Engineer: The binder covers a mostly helical surface, hydrophobic with polar edges, on a tetratricopeptide repeat protein 21B-like target from Xenia sp. Carnegie-2017.

The target sequence is MASTDTLILGSINYYCRARFYTHLQNVCLQGLQKHGGDPVLTFWKAFGILMEDRVSEAIREFESIQESEEVVLCCLMALIYAHKRHN

The starting binder is MDEAEELIEILIEEAEEKGKKKEVIGLKGFQKAYKKWEKKNKKKNKKKSTSFASGSEDYVKLLLLLLYIIVMDDDLTEEEIESLFEEVLEV

This is the structural model for those sequences.
């Protein structure tokens, strides 16, 4: 039996690979209802925002969580990616 | 024996065999960044976290998913991916 958290992780992986970025944001918001402030869920929500071209909003989100050990390298990669994608 | 480092090496070999240049560049850059940040994490004091992902602790799977998205972006050139990891490594 898969836990709710395991199903959310699987959905994140699937929505990223399928490029369903609105669904990615929604599933991360679902997880954040249970895990308020969680840096991993916040990261993938912000990544979904970035991929819908809301770049300034996404960068602000990445910067809010970038000190967390769980996401520090992800945030660094995503911030640099965001800047290269937009010049 | 780091299982993540073995996985990264296997992925590099597969990408080289298939001639996927952007993937090779991204994976090699990521390999260097991962080794650098792994060393930093070992030396830093552990921060307390009861995060969503603490029970499925493969930080590397999250990084590899992000890497996949970056290298599959048709708008990024090989040079831009290489530069991305040069910038990561400078921090």

Analyst: The binder's third helix lies across that surface, flanked by its second and fourth helices and a long loop. Every structure and outcome here is a computational prediction, not an assay result.

Engineer: Would F52→V + D58→E in the binder mature affinity?

Analyst: Yes, predicted affinity improves. Loop residue V52 gives up target I8 but keeps the backbone hydrogen bond to target D38, suggesting this edge needs no ring. The longer E58 grazes target L9. Neither earns sole credit, and both enter the incumbent.

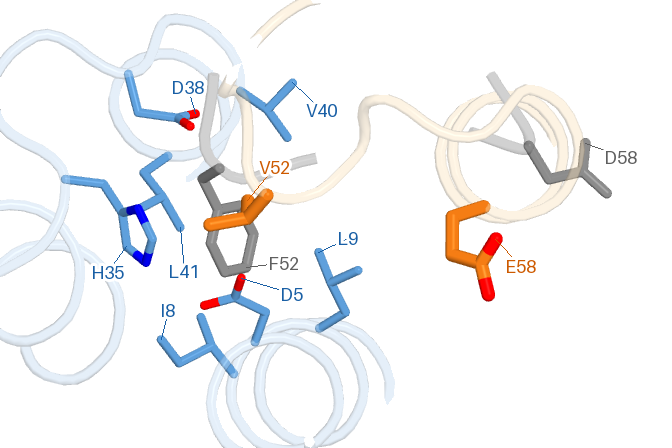
F52→V + D58→E near target L9, H35 and D38, with old side chains gray, new ones orange and target residues blue. Each close-up shows one of several predicted models, with close polar atoms joined by dashes; the description keeps to bonds found in a majority of the models.

Engineer: How would you classify Y34→V + L62→Y + L63→F?

Analyst: Strongly affinity-reducing, as modelled. V34 loses a faint touch on target L73. On the third helix, Y62 adds target V40 to W44, while F63 retains target L73 and C74. Contacts elsewhere disappear, so the rings may crowd the interface.

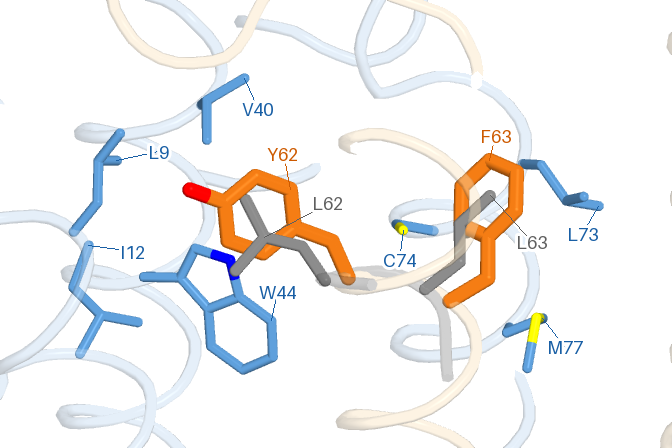
L62→Y + L63→F near target V40, W44, L73 and C74.

Engineer: Would W37→F + K46→R + L62→Q be a step backward?

Analyst: No, a predicted step forward. On the second helix, F37 keeps target L73 and trades V72 for L76. Q62 swaps hydrophobic contact with target W44 for a hydrogen bond, plausibly suiting that partly polar ring. R46 makes no steady contact. All three join the incumbent, their contributions unresolved.

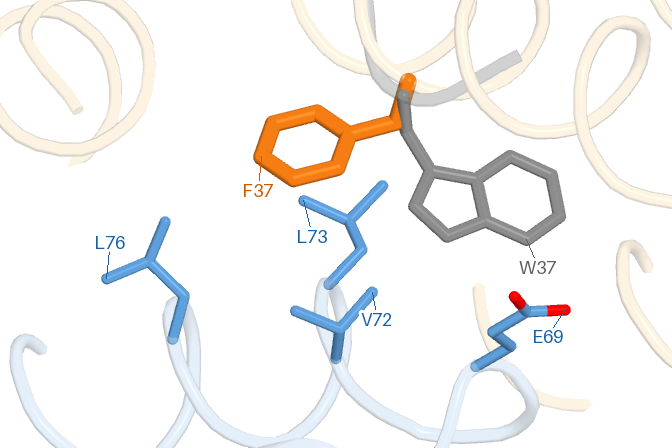
W37→F near target V72, L73 and L76.

Engineer: Is Y59→A + L84→F stronger or weaker?

Analyst: Much weaker, by prediction. A59 loses light contacts with target E69, E70 and L73. On the fourth helix, F84 adds target M77, while binder I70 and V88 lose it. The ring may displace its neighbors.

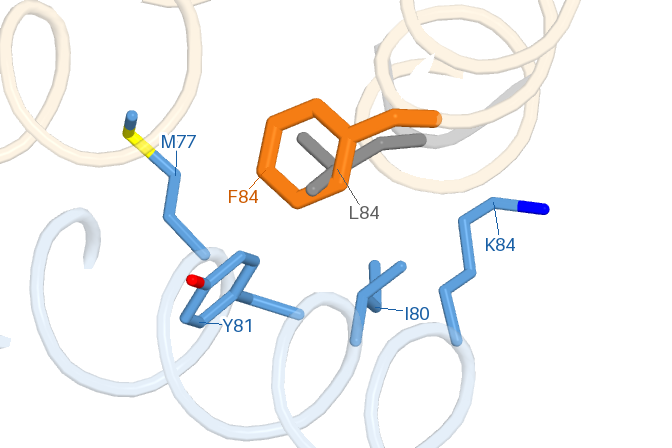
L84→F near target M77, I80, Y81 and K84.

Engineer: Is S54→K + L63→A better, worse or a tie?

Analyst: A computed tie, so the incumbent stays. Position 54 remains uninvolved. A63 only brushes target C74 and M77, suggesting that leucine's fuller contact with target L73 and C74 is dispensable.

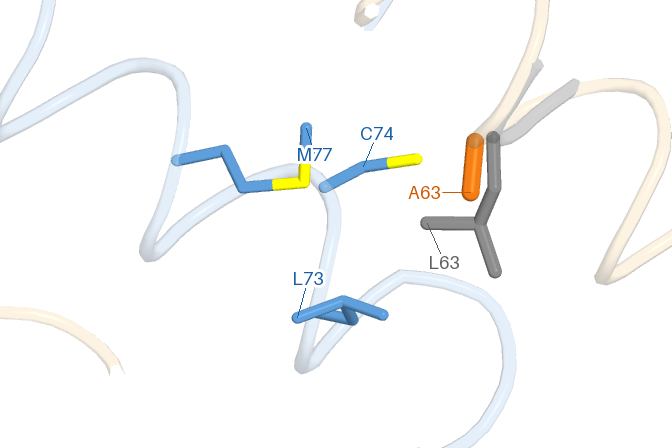
L63→A near target L73, C74 and M77.

Engineer: Does F37→Y + T50→K bind less well than the incumbent?

Analyst: No, about as well in the model, and it is not kept. Y37 still meets target L73 and L76, so the hydroxyl seems tolerated. Loop position 50 shifts its glancing contact from target D38 to E70.

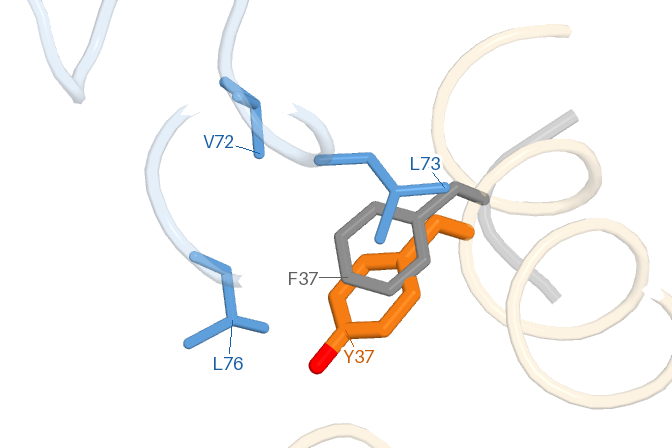
F37→Y near target L73 and L76.

Engineer: Would L66→F + L84→F + V88→L count as affinity maturation?

Analyst: No, predicted affinity erodes sharply. Central F66 exchanges target F43 and C74 for W44, A78 and Y81. F84 and L88 both contact target M77, which binder I70 and F85 lose. Three enlargements may overfill this patch.

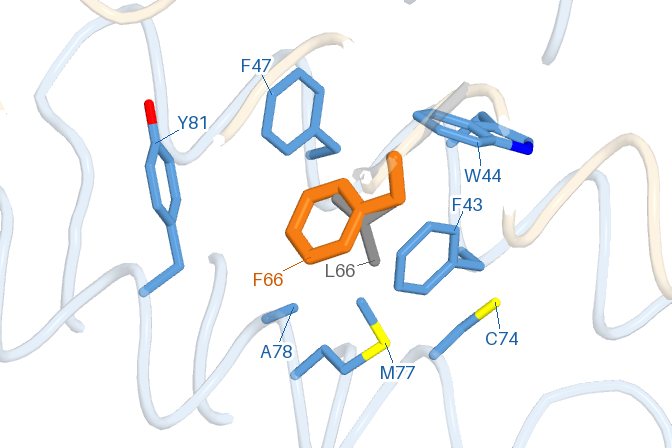
L66→F near target F43, W44, F47 and M77.

Engineer: Which class does T50→P + L84→F fall into?

Analyst: Its predicted class is affinity-reducing, by a wide margin. P50 skims target D38 and P39, and F84 trades target K84 for M77. Binder V52 loses its side contact with target D38. Loop stiffening or the ring's bulk could be responsible.

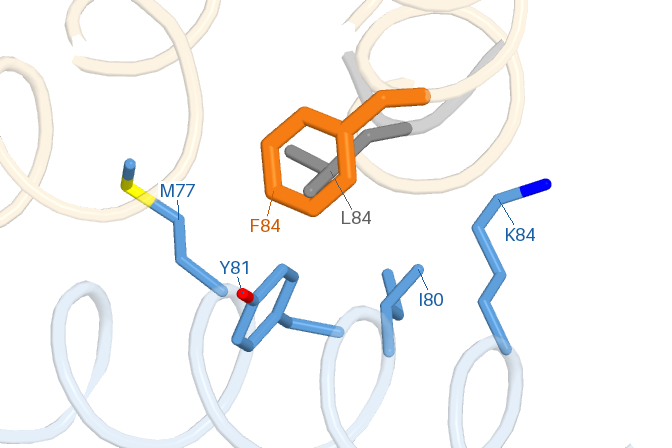
L84→F near target M77, I80 and Y81.

Engineer: Would E58→R + L63→K set the binder back?

Analyst: Yes, modelled binding worsens greatly. R58 still meets target L9, and K63 target L73 and C74. A charge against those nonpolar residues is probably costly, though the reversal at 58 may matter too.

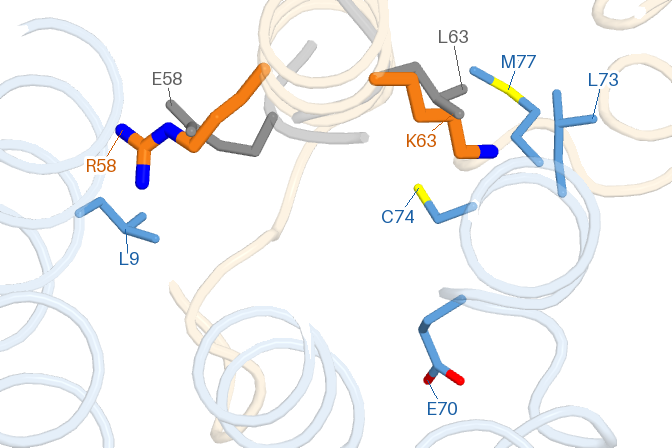
E58→R + L63→K near target L9, L73 and C74.

Engineer: Which word fits L65→M + L66→H, stronger or weaker?

Analyst: Far weaker, the prediction says. L65 spans target I12, N13, C16, R17 and W44, whereas M65 holds nothing steadily. H66 abandons target F43, F47, C74 and M77, merely grazing W44. Polar histidine probably suits this hydrophobic center poorly.

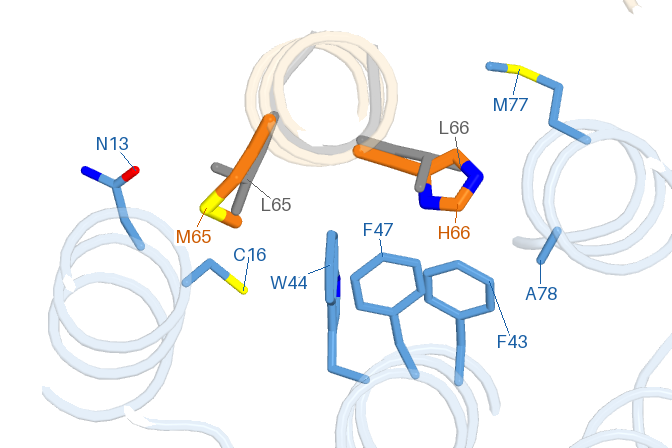
L65→M + L66→H near target C16, F43, W44 and F47.

Engineer: How would you tag T50→P + S56→P + L84→F?

Analyst: Much worse, as computed. P50 lightly touches target D38 and P39, P56 stays clear, and F84 adds target M77. Binder S49 loses its hydrogen bond to target E70, perhaps because the prolines reshape the loop.

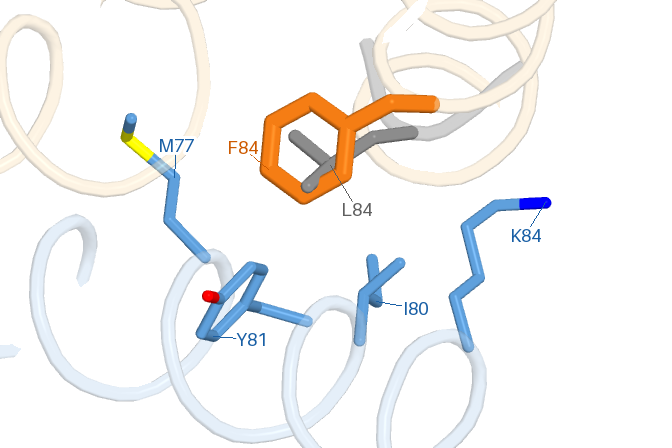
L84→F near target M77, I80, Y81 and K84.

Engineer: Does S54→K + L66→F + L84→F fall short of the incumbent?

Analyst: Yes, it is expected to bind far less well. K54 makes no steady contact. F66 gains target W44 and A78 but loses C74, and F84 reaches target M77 as binder I70 leaves it. Crowding is again plausible.

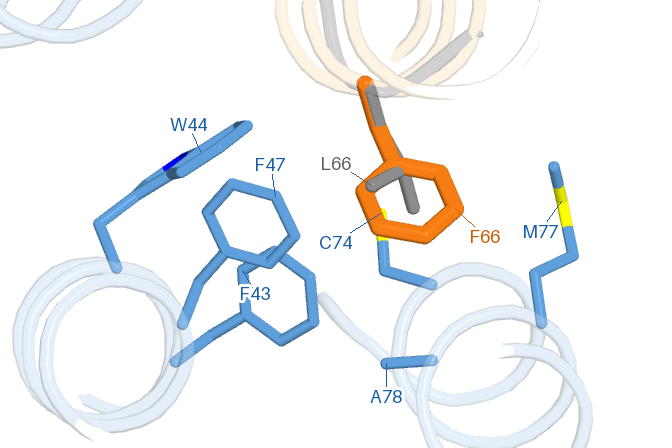
L66→F near target W44, C74, M77 and A78.

Engineer: Is F37→H + L65→V affinity-maturing?

Analyst: No, it erodes predicted affinity. H37 loses target L76, and the shorter V65 loses target I12 and R17. Both probably cover less nonpolar surface.

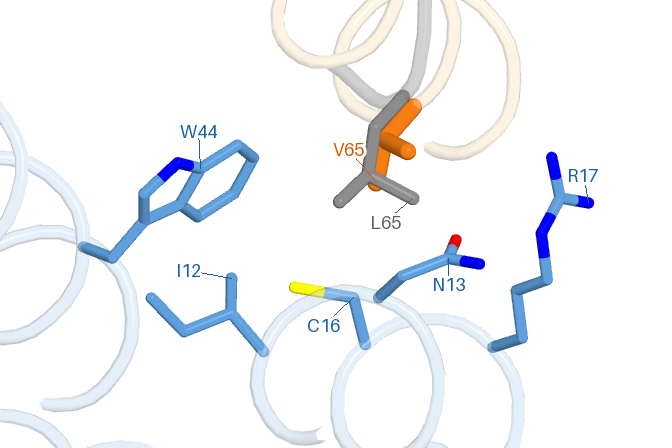
L65→V near target I12, C16, R17 and W44.

Engineer: Is Y59→A + L76→M + L84→F enhancing, reducing or neutral?

Analyst: Neutral in the prediction, so the incumbent stands. A59 loses its light contacts, and F84 trades target K84 for M77. Binder M76, in a loop, keeps target Y81 and swaps K84 for R85. Without L76→M this pair fares far worse, so flexible methionine may accommodate the ring, although the contacts don't show how.

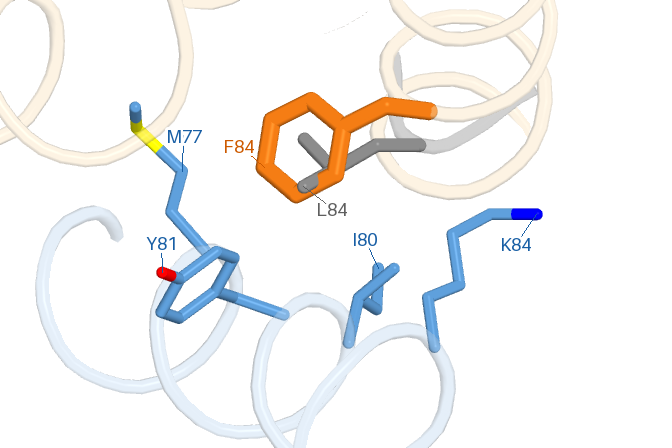
L84→F near target M77, I80 and Y81.

Engineer: Is L66→I + L84→P a step backward?

Analyst: Yes, a large predicted one. No reliable bound arrangement emerges, so contacts cannot explain it. Proline may disrupt the fourth helix, and isoleucine's branching may fit the center poorly.

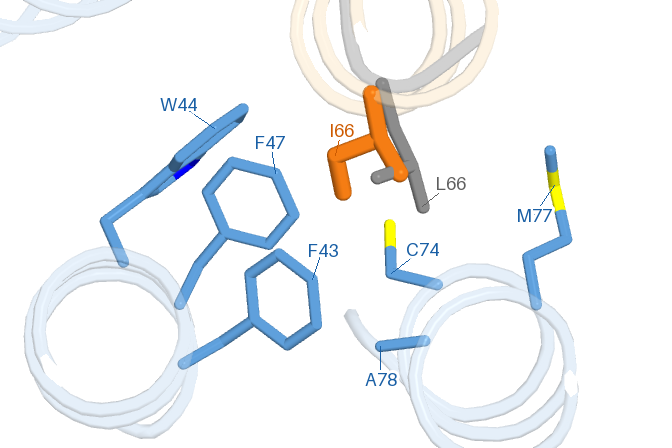
L66→I near target F43, F47, C74 and M77.

Engineer: Does V52→I + A53→I + L63→F come out stronger or weaker?

Analyst: Much weaker, as modelled. I52 adds target I8, L9 and V40, I53 adds target L9, and F63 keeps target L73 and C74. Extra contact does not rescue it. Both candidates carrying F63 lose binder F30's contact with target M77, which casts suspicion on that ring without isolating it.

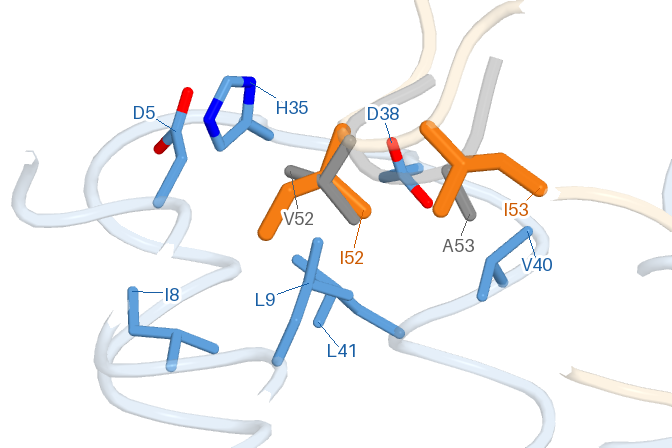
V52→I + A53→I near target I8, L9 and V40.

Engineer: Which design is best overall?

Analyst: The incumbent carrying W37→F + K46→R + F52→V + D58→E + L62→Q, with a confidently modelled interface and better predicted binding than the start.

Its sequence is MDEAEELIEILIEEAEEKGKKKEVIGLKGFQKAYKKFEKKNKKKNRKKSTSVASGSEEYVKQLLLLLYIIVMDDDLTEEEIESLFEEVLEV

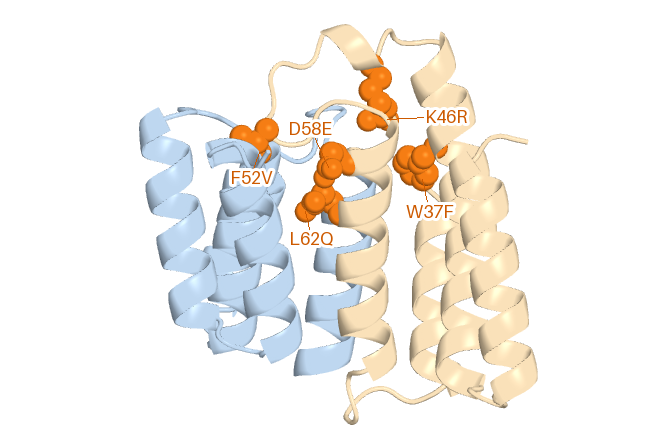
The final complex, target pale blue and binder pale orange, with changed side chains as orange spheres.

Engineer: What does this target want from a binder?

Analyst: The predictions favor an aliphatic center: binder L65, L66, I69 and I70 against target C16, F43, W44, F47, M77 and Y81, with binder L84 and V88 covering target L76 through K84. They favor phenylalanine or tyrosine at binder 37, and accept valine at 52 and leucine or alanine at 63.

Polar partners line the edges: binder S49 with target E70, S51 with D38, Q62 with W44, D73 with R85, and E87 with K84. Of these, only Q62 is a replacement, so the others' importance is inferred from contacts.

The predictions discourage replacing binder 65 or 66, a ring or charge at 63, prolines at the positions tried, and phenylalanine at 84 unless methionine at 76 accompanies it. Those warnings come from combined replacements, but together they suggest that fit matters more than added bulk.